# Mutating a minibinder against a blue copper protein

A methionine sits in one loop of this binding site, a greasy side chain among mostly polar and charged neighbors. It belongs to the target, a blue (type 1) copper domain-containing protein from Alphaproteobacteria.

Target sequence: MNTSTGPHKCAMRGAFLIATAVTLAEPSARADEMVAVVLADKGMESMRMELSTMQIKPGKVTFNVTNTSQSLVHEFVVVKSDKPIESLLYNEDEKEIKEDALEVVNEIEDIEPGKSGTLTVNLEPGSYILLCNKAGHFKAGMVSHLTVIE

Starting minibinder, 94 residues: MSPDEELGELIIREIGRVPDEDKEKFRRKVREFSGNPVFSEALEEILVALLSGEAFRLAEEWYRRARGMPIEDQRAVYALFSEVLKMRKRARRQ

Co-folded model of the target and the binder:
């Protein structure tokens, strides 16, 4: 009579545990990402955008954008694009990128000199271009890349 | 209403249909810098340039002038053209 070694130890709990082992292949945790962004310039002569990281996981991301300019208003535009920065269509008369041709995810329109802004978006995997599209600022260097990869 | 604020309203009217939020942000900048002689000069020139379709060329000229100015005057010039060019761009998308 070997009833003590029977199905009692392998019972219904084992089936539930096997089902949970499948979760090893697909953790559902989406980390909230934070990217610090510094907008800096020497007036209209030269500009740069610096990111705390250039690669994040997909999902919810918050951009904390600080405008360190002493004099210029900047904006922060998030574009989904895998195109080279130099291939973006540019309006020479208005000194700006043609946003109508772009997949703009979202933006902070105006960040005053010395001020900060925040932008929270959900980003799918892909390549992103981050830029300021105030007249002349893109050509002055206010642009960077962000890669979103699982 | 100050002379700069009156000019500001003429500029808004010349630009045309834009979101009310954009008009109010521009009005705040006019109030902030009203009485600054550099701001007032640029404001007058903007109205003339809008009537002749030359606002972007005027902005480039003022950006060059601003390089040699005190920081307060640079802020006034850059804020003014940032708001005017934004409103003009948005009006044309209509």
């Amino acid at each position: 009579m070997n009833t003590s070694t029977g199905p009692h130890k392998c019972a219904m709990r084992g089936a539930f545990l096997i089902a949970t082992a499948v979760t090893l292949a697909e953790p559902s945790a989406r980390a909230d990402e934070m990217v610090a962004v510094v907008l800096a310039d020497k007036g209209m002569e030269s500009m740069r955008m610096e990111l705390s990281t250039m690669q994040i996981k997909p999902g919810k991301v918050t951009f904390n954008v600080t405008n360190t300019s002493q004099s210029l208003v900047h904006e922060f535009v998030v574009v989904k694009s895998d195109k080279p920065i130099e291939s973006l269509l540019y309006n020479e008369d208005e000194k700006e990128i043609k946003e109508d041709a772009l997949e703009v995810v979202n933006e902070i329109e105006d960040i005053e000199p010395g001020k900060s802004g925040t932008l929270t978006v959900n980003l799918e995997p892909g390549s992103y271009i981050l830029l300021c599209n105030k007249a002349g600022h893109f050509k002055a260097g206010m642009v960077s890349h962000l890669t979103v990869i699982e | 209403m100050s002379p700069d604020e009156e000019l500001g309203e003429l500029i808004i009217r010349e630009i045309g249909r834009v979101p009310d939020e954009d008009k109010e942000k521009f009005r705040r900048k006019v109030r902030e810098f009203s009485g600054n002689p550099v701001f007032s000069e640029a404001l007058e020139e903007i109205l003339v340039a809008l009537l002749s379709g030359e606002a972007f060329r005027l902005a480039e000229e003022w950006y060059r002038r601003a390089r040699g100015m005190p920081i307060e005057d640079q802020r006034a010039v850059y804020a003014l053209f940032s708001e005017v060019l934004k409103m003009r761009k948005r009006a044309r998308r209509q």

All structures and binding changes here were computed, not measured in the lab. Each candidate was made by mutating the best binder so far, the running best, and was compared with it.

## Isoleucine 71 to asparagine, tyrosine 78 to leucine

This pair was likely a major setback for predicted binding. On the binder's fifth helix, Ile71 had rested against the target's Gln70, and Tyr78 against its Met44, Ser71 and Leu72. The candidate had no reliable pose. Lost packing may be why, though neither mutation can be singled out.

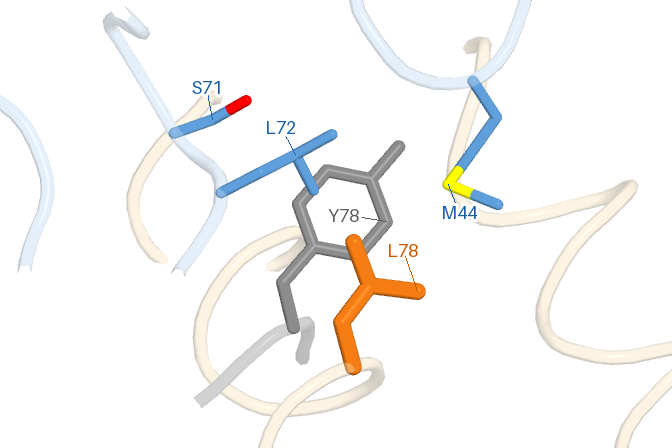
Tyrosine 78 to leucine beside Met44, Ser71 and Leu72, with the old side chain gray, the new one orange and target residues blue. Here and below, any dashes link polar atoms that lie close in one sampled model; the discussion ignores those that don't recur across predictions.

## Lysine 29 to histidine

Lysine 29 to histidine seemed to diminish predicted affinity. In helix 2, a salt bridge to the target's Glu112 became a hydrogen bond. The binder's Lys25 picked up a bridge to that glutamate, but apparently could not compensate for the mostly neutral histidine.

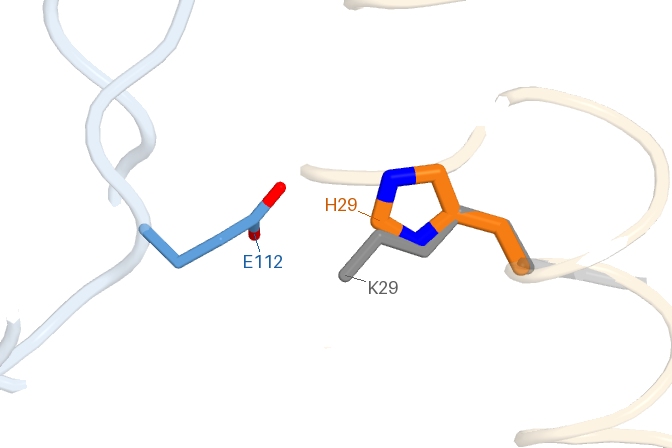
Lysine 29 to histidine beside the target's Glu112.

## Glutamate 60 to threonine, glutamate 83 to glutamine

Against the target, this variant was predicted to perform worse than the running best. Gln83 removed a like-charge pairing with the target's Asp110, while Thr60, in helix 4, lost a glancing contact with its Lys95. Such small changes do not readily explain the decline.

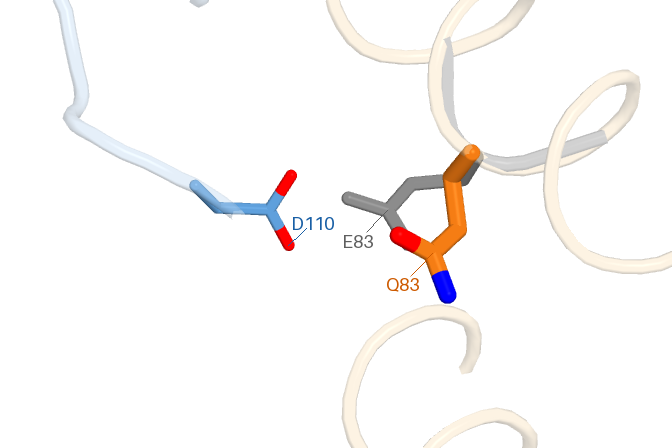
Glutamate 83 to glutamine beside the target's Asp110.

## Arginine 75 to glutamine

Relative to the running best, arginine 75 to glutamine seemed to strongly disfavor complex formation in the model. Like arginine, glutamine hydrogen-bonded from helix 5 to the target's Gln70 backbone and leaned on its Ser71. The binder's Arg88 even gained a salt bridge to the target's Glu94. The contacts leave the loss unexplained, though positive charge may matter near this acidic surface.

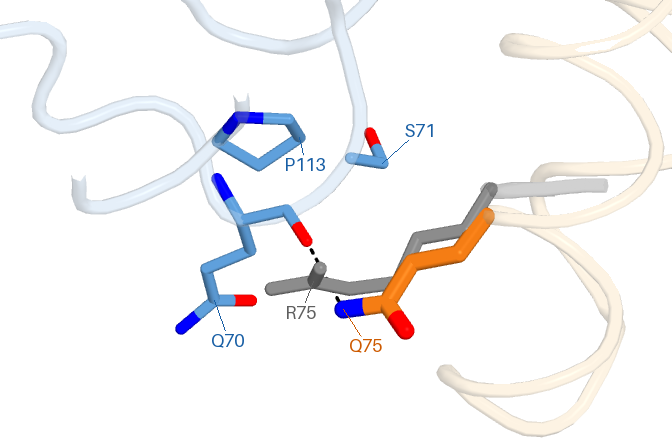
Arginine 75 to glutamine beside the target's Gln70, Ser71 and Pro113.

## Arginine 75 to glycine, arginine 92 to tyrosine

The predicted consequence of these mutations was sharply weakened binding. No dependable pose emerged. Both removed a positive charge from helix 5, where Arg92 had formed a salt bridge with the target's Glu94, and glycine also tends to destabilize helices.

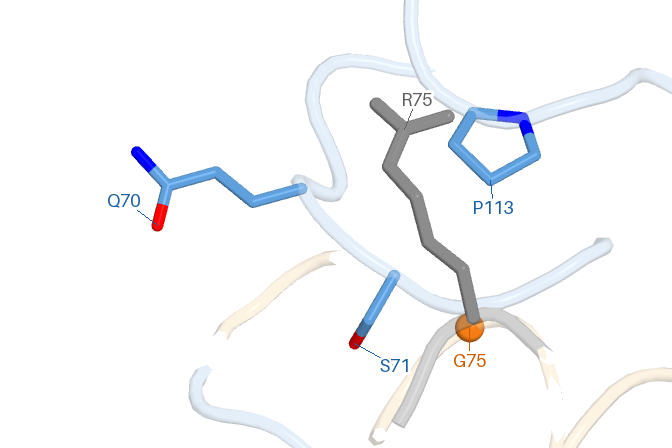
Arginine 75 to glycine beside the target's Gln70, Ser71 and Pro113.

## Phenylalanine 56 to glutamate

Had phenylalanine 56 to glutamate gone ahead, the running best would have been much the better predicted binder. The ring had lain against the target's Glu94 from helix 4, and the mutant could not be placed with confidence. An acid facing another acid plausibly turned packing into repulsion.

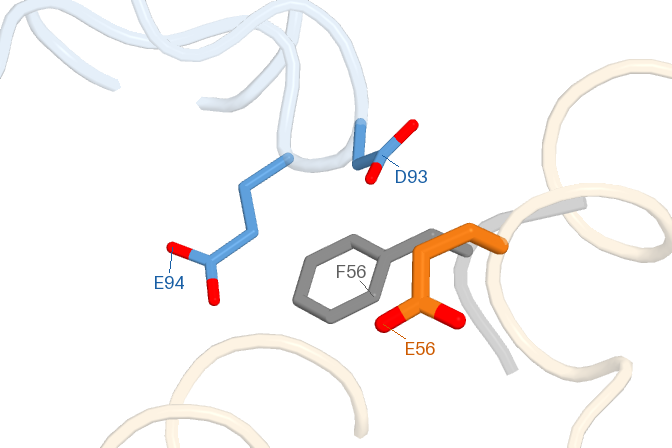
Phenylalanine 56 to glutamate beside the target's Asp93 and Glu94.

## Arginine 67 to glutamate

Arginine 67 to glutamate was likely an improvement in predicted binding, and it became the running best. Both side chains, in helix 4, only grazed the target's Glu45. Charge alone would have favored arginine, so the contacts do not account for the gain.

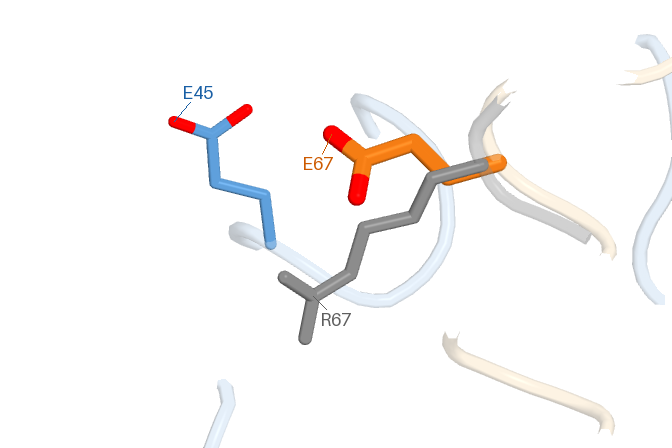
Arginine 67 to glutamate beside the target's Glu45.

## Phenylalanine 56 to histidine, tyrosine 63 to glutamate

Together, these helix 4 mutations seemed to enhance predicted affinity, and both were carried forward. His56 kept a ring against the target's Glu94 and added a hydrogen bond to it. Glu63 packed against the target's Met44, as tyrosine had. The new bond may have helped, but neither mutation was tested alone.

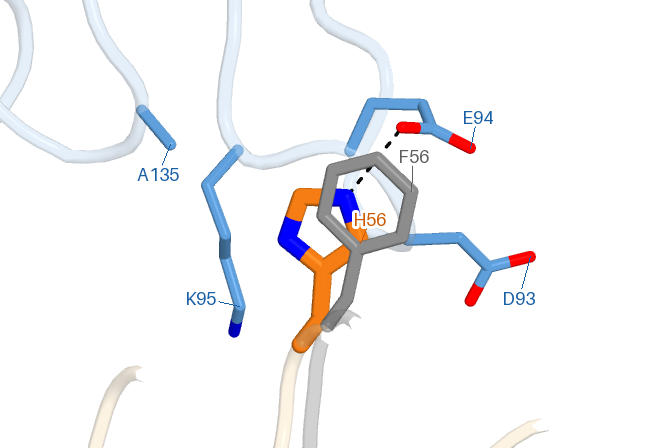
Phenylalanine 56 to histidine beside the target's Asp93, Glu94, Lys95 and Ala135.

## Lysine 89 to asparagine

The lysine 89 to asparagine variant performed worse than the running best in the prediction. Late in helix 5, a salt bridge to the target's Glu96 gave way to hydrogen bonds with Glu96 and the Glu94 backbone. The binder's Arg92 also lost its bridge to the target's Glu94. Neutral bonds apparently could not replace charge pairing on this acidic loop.

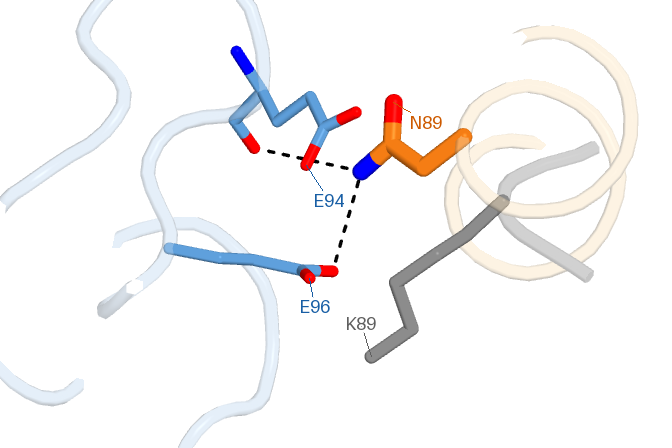
Lysine 89 to asparagine beside the target's Glu94 and Glu96.

## Lysine 86 to methionine

Lysine 86 to methionine seemed to weigh heavily against the modelled complex. From helix 5, lysine had bridged the target's Glu109 and Asp110, despite sitting near its Lys134. Methionine, similarly long but uncharged, made no lasting contact, and the binder's Gln74 lost its hydrogen bond to the target's Ser71. Charge was probably what counted.

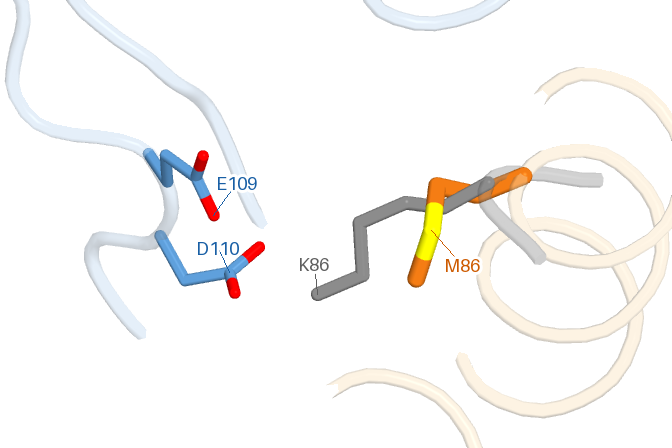
Lysine 86 to methionine beside the target's Glu109 and Asp110.

## Glutamate 67 to tyrosine, isoleucine 71 to tyrosine, serine 82 to lysine, arginine 88 to lysine

The computed consequence of this set was weakened binding. The binder took a different pose, with Tyr67 on the target's Thr120 and Tyr71 against its Lys80, Glu103, Val105 and Glu124. Lys82 exchanged serine's hydrogen bond to the target's Lys134 for salt bridges to its Glu107 and Glu109, while Lys88 lost arginine's bridge to Glu94. No single mutation can be blamed for the move.

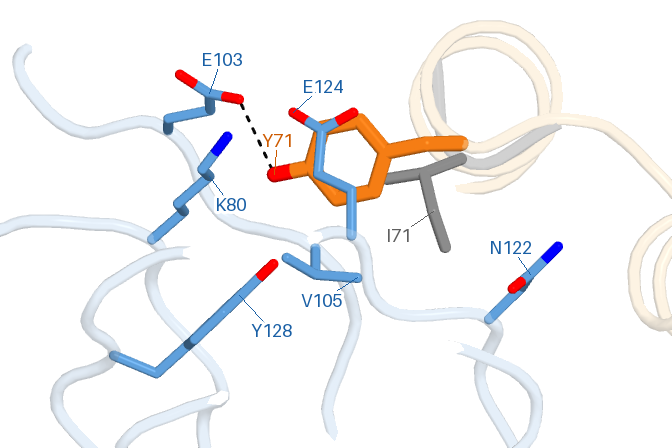
Isoleucine 71 to tyrosine, with the old binder laid onto the new pose, beside the target's Lys80, Glu103, Val105 and Glu124.

## Histidine 56 to proline, glutamate 67 to proline

Had these mutations gone ahead, the running best would have remained the better predicted binder. Pro56 gave up histidine's hold on the target's Glu94 and merely brushed its Asp93, while Pro67 made no steady contact. Proline cannot donate a backbone hydrogen bond, so helix 4 itself may have suffered.

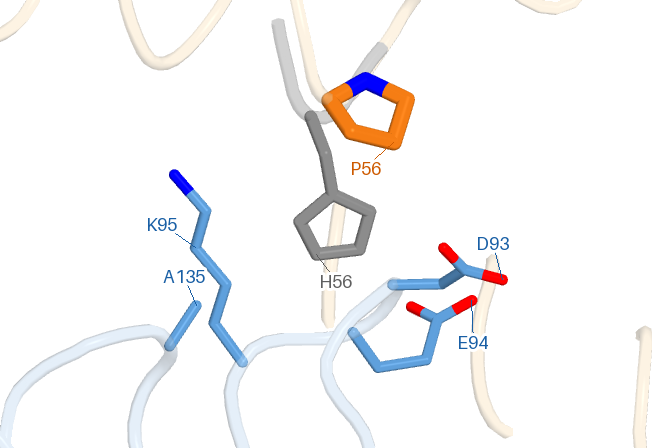
Histidine 56 to proline beside the target's Asp93, Glu94, Lys95 and Ala135.

## Aspartate 22 to tyrosine, glutamate 67 to aspartate, arginine 75 to histidine, arginine 90 to glutamine

This combination was likely a severe setback for predicted binding. No trustworthy pose remained. It removed the binder's Asp22 from near the target's Glu109, but also Arg90, which had bridged that glutamate. Losing Arg75 is a suspect too, given the earlier result with glutamine.

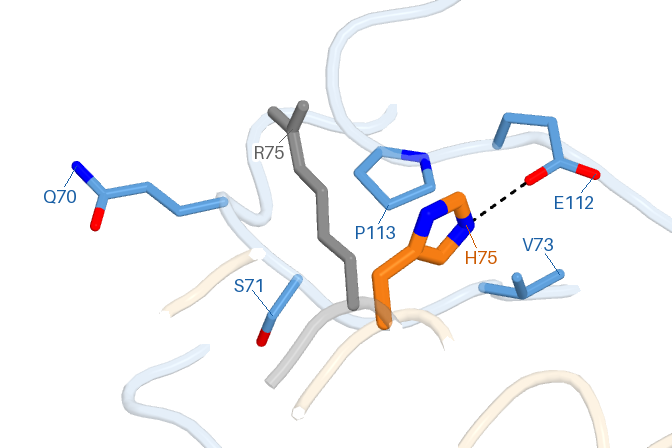
Arginine 75 to histidine beside the target's Gln70, Ser71, Val73, Glu112 and Pro113.

## Serine 82 to aspartate

Serine 82 to aspartate seemed to raise predicted affinity, giving a new running best. Midway along helix 5, a hydrogen bond to the target's Lys134 became a salt bridge with added packing. That apparently outweighed having the target's Asp110 nearby. The binder's His56 also gained a hydrogen bond to the target's Asp93 backbone.

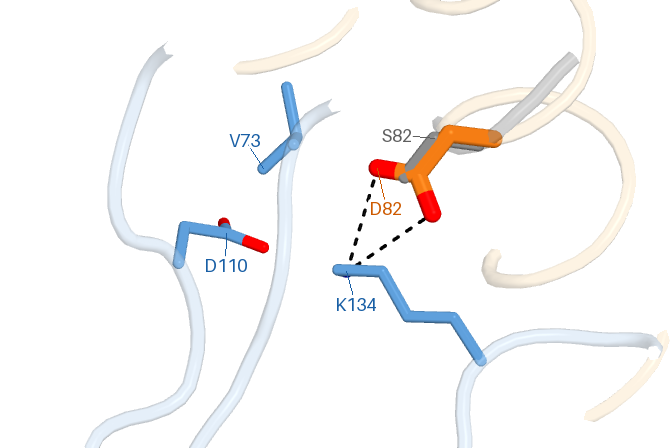
Serine 82 to aspartate beside the target's Val73, Asp110 and Lys134.

## Valine 48 to arginine

In the model, the valine 48 to arginine variant performed on par with the running best, and it was not kept. Neither side chain made steady contact with the target from helix 3, so the added charge presumably had nothing to pair with.

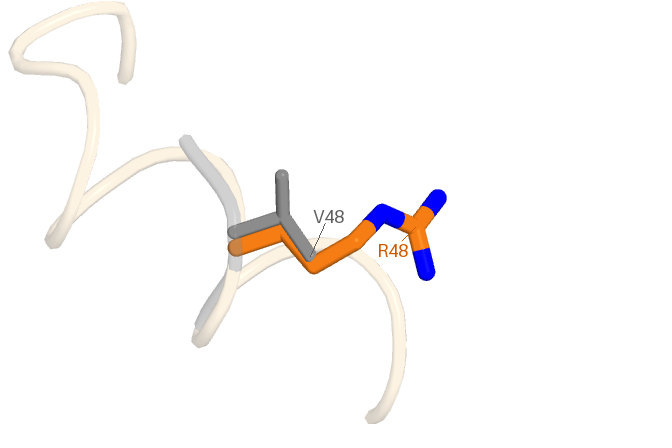
Valine 48 to arginine, with no target residue near enough to draw.

## Lysine 86 to arginine

Lysine 86 to arginine seemed to leave predicted complex formation about unaffected, and lysine stayed. Arginine kept the salt bridge to the target's Asp110, though not to its Glu109. Set beside the methionine result, this suggests that either positive side chain will serve.

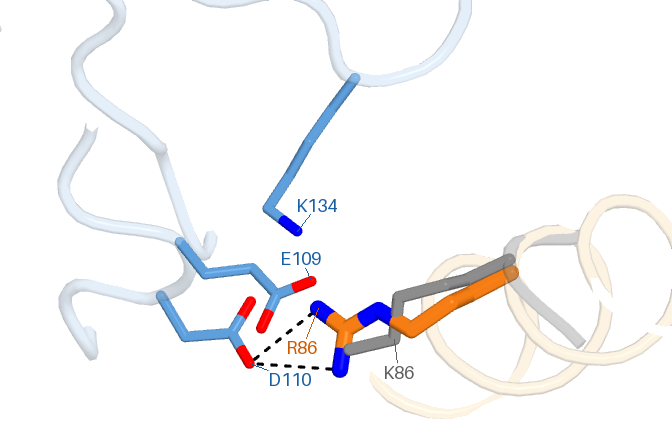
Lysine 86 to arginine beside the target's Glu109, Asp110 and Lys134.

## Glutamate 14 to arginine, histidine 56 to methionine, leucine 58 to valine, glutamate 83 to arginine

The predicted consequence of these mutations was strengthened binding, and all were carried forward. Arg83 turned a like-charge pairing with the target's Asp110 into a salt bridge, although it sat near Lys134. Met56 gave up histidine's hydrogen bonds and packed against the target's Glu94 and Lys95. Positions 14 and 58 made no steady target contact before or after. Elsewhere, the binder's Lys89 and Arg92 gained bridges to the target's Glu99 and Glu96, respectively. The credit cannot be divided among the mutations.

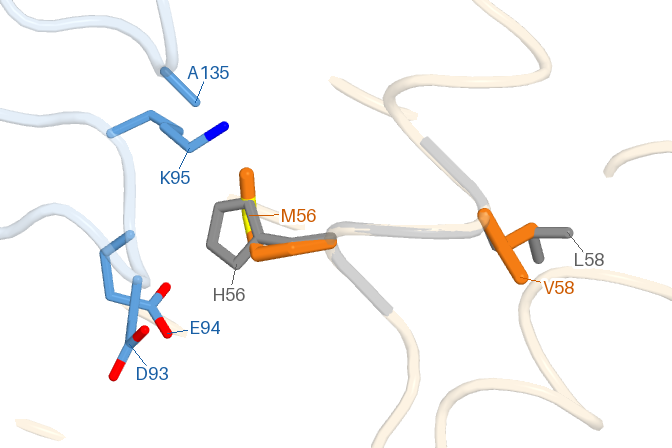
Histidine 56 to methionine and leucine 58 to valine, with the target's Asp93, Glu94, Lys95 and Ala135.

## Tyrosine 78 to arginine

Had tyrosine 78 to arginine gone ahead, the running best would have been roughly matched as a predicted binder. Arginine lost the target's Met44 but still lay against its Ser71 and Leu72, adding a hydrogen bond to the serine. The changes may have offset each other, and tyrosine was retained.

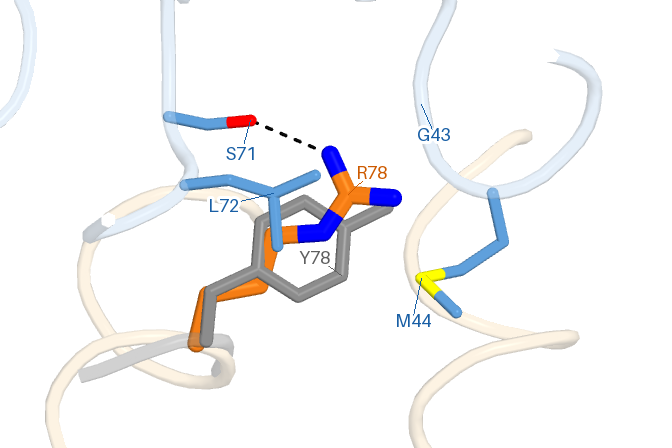
Tyrosine 78 to arginine beside the target's Gly43, Met44, Ser71 and Leu72.

## The best design

The overall best carried Arg14, Met56, Val58, Glu63, Glu67, Asp82 and Arg83. It was predicted to bind far better than the start, with a confidently modelled interface.

Final sequence: MSPDEELGELIIRRIGRVPDEDKEKFRRKVREFSGNPVFSEALEEILVALLSGEAMRVAEEWERRAEGMPIEDQRAVYALFDRVLKMRKRARRQ

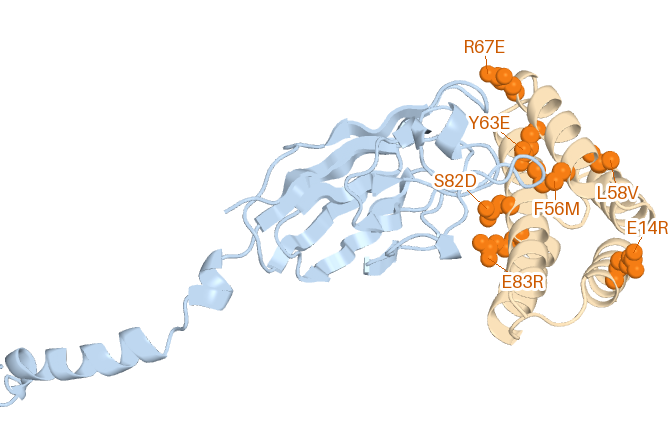
The whole final complex, target pale blue and binder pale orange, with side chains that differ from the start as orange spheres.

## What this target wants

The predictions favor positive side chains facing the target's acids. Binder Lys25, Lys29, Arg83 and Arg90 met the target's Glu109, Asp110 and Glu112, while binder Arg88, Lys89, Arg92 and Arg93 met its Glu94, Glu96 and Glu99. Position 75 favored arginine over glutamine, and position 86 lysine or arginine, although Lys86 showed no salt bridge in the final model.

Acids suited particular places: binder Asp82 opposite the target's Lys134, binder Glu60 opposite its Lys95 and, for unclear reasons, position 67. For packing, the predictions favor a sizable uncharged side chain at 56 against the target's Glu94, and tyrosine or arginine at 78 against its Ser71 and Leu72.

They disfavor glutamate at 56, the paired prolines in helix 4, and the neutral replacements tried at 29, 75, 86 and 89, even where a hydrogen bond remained.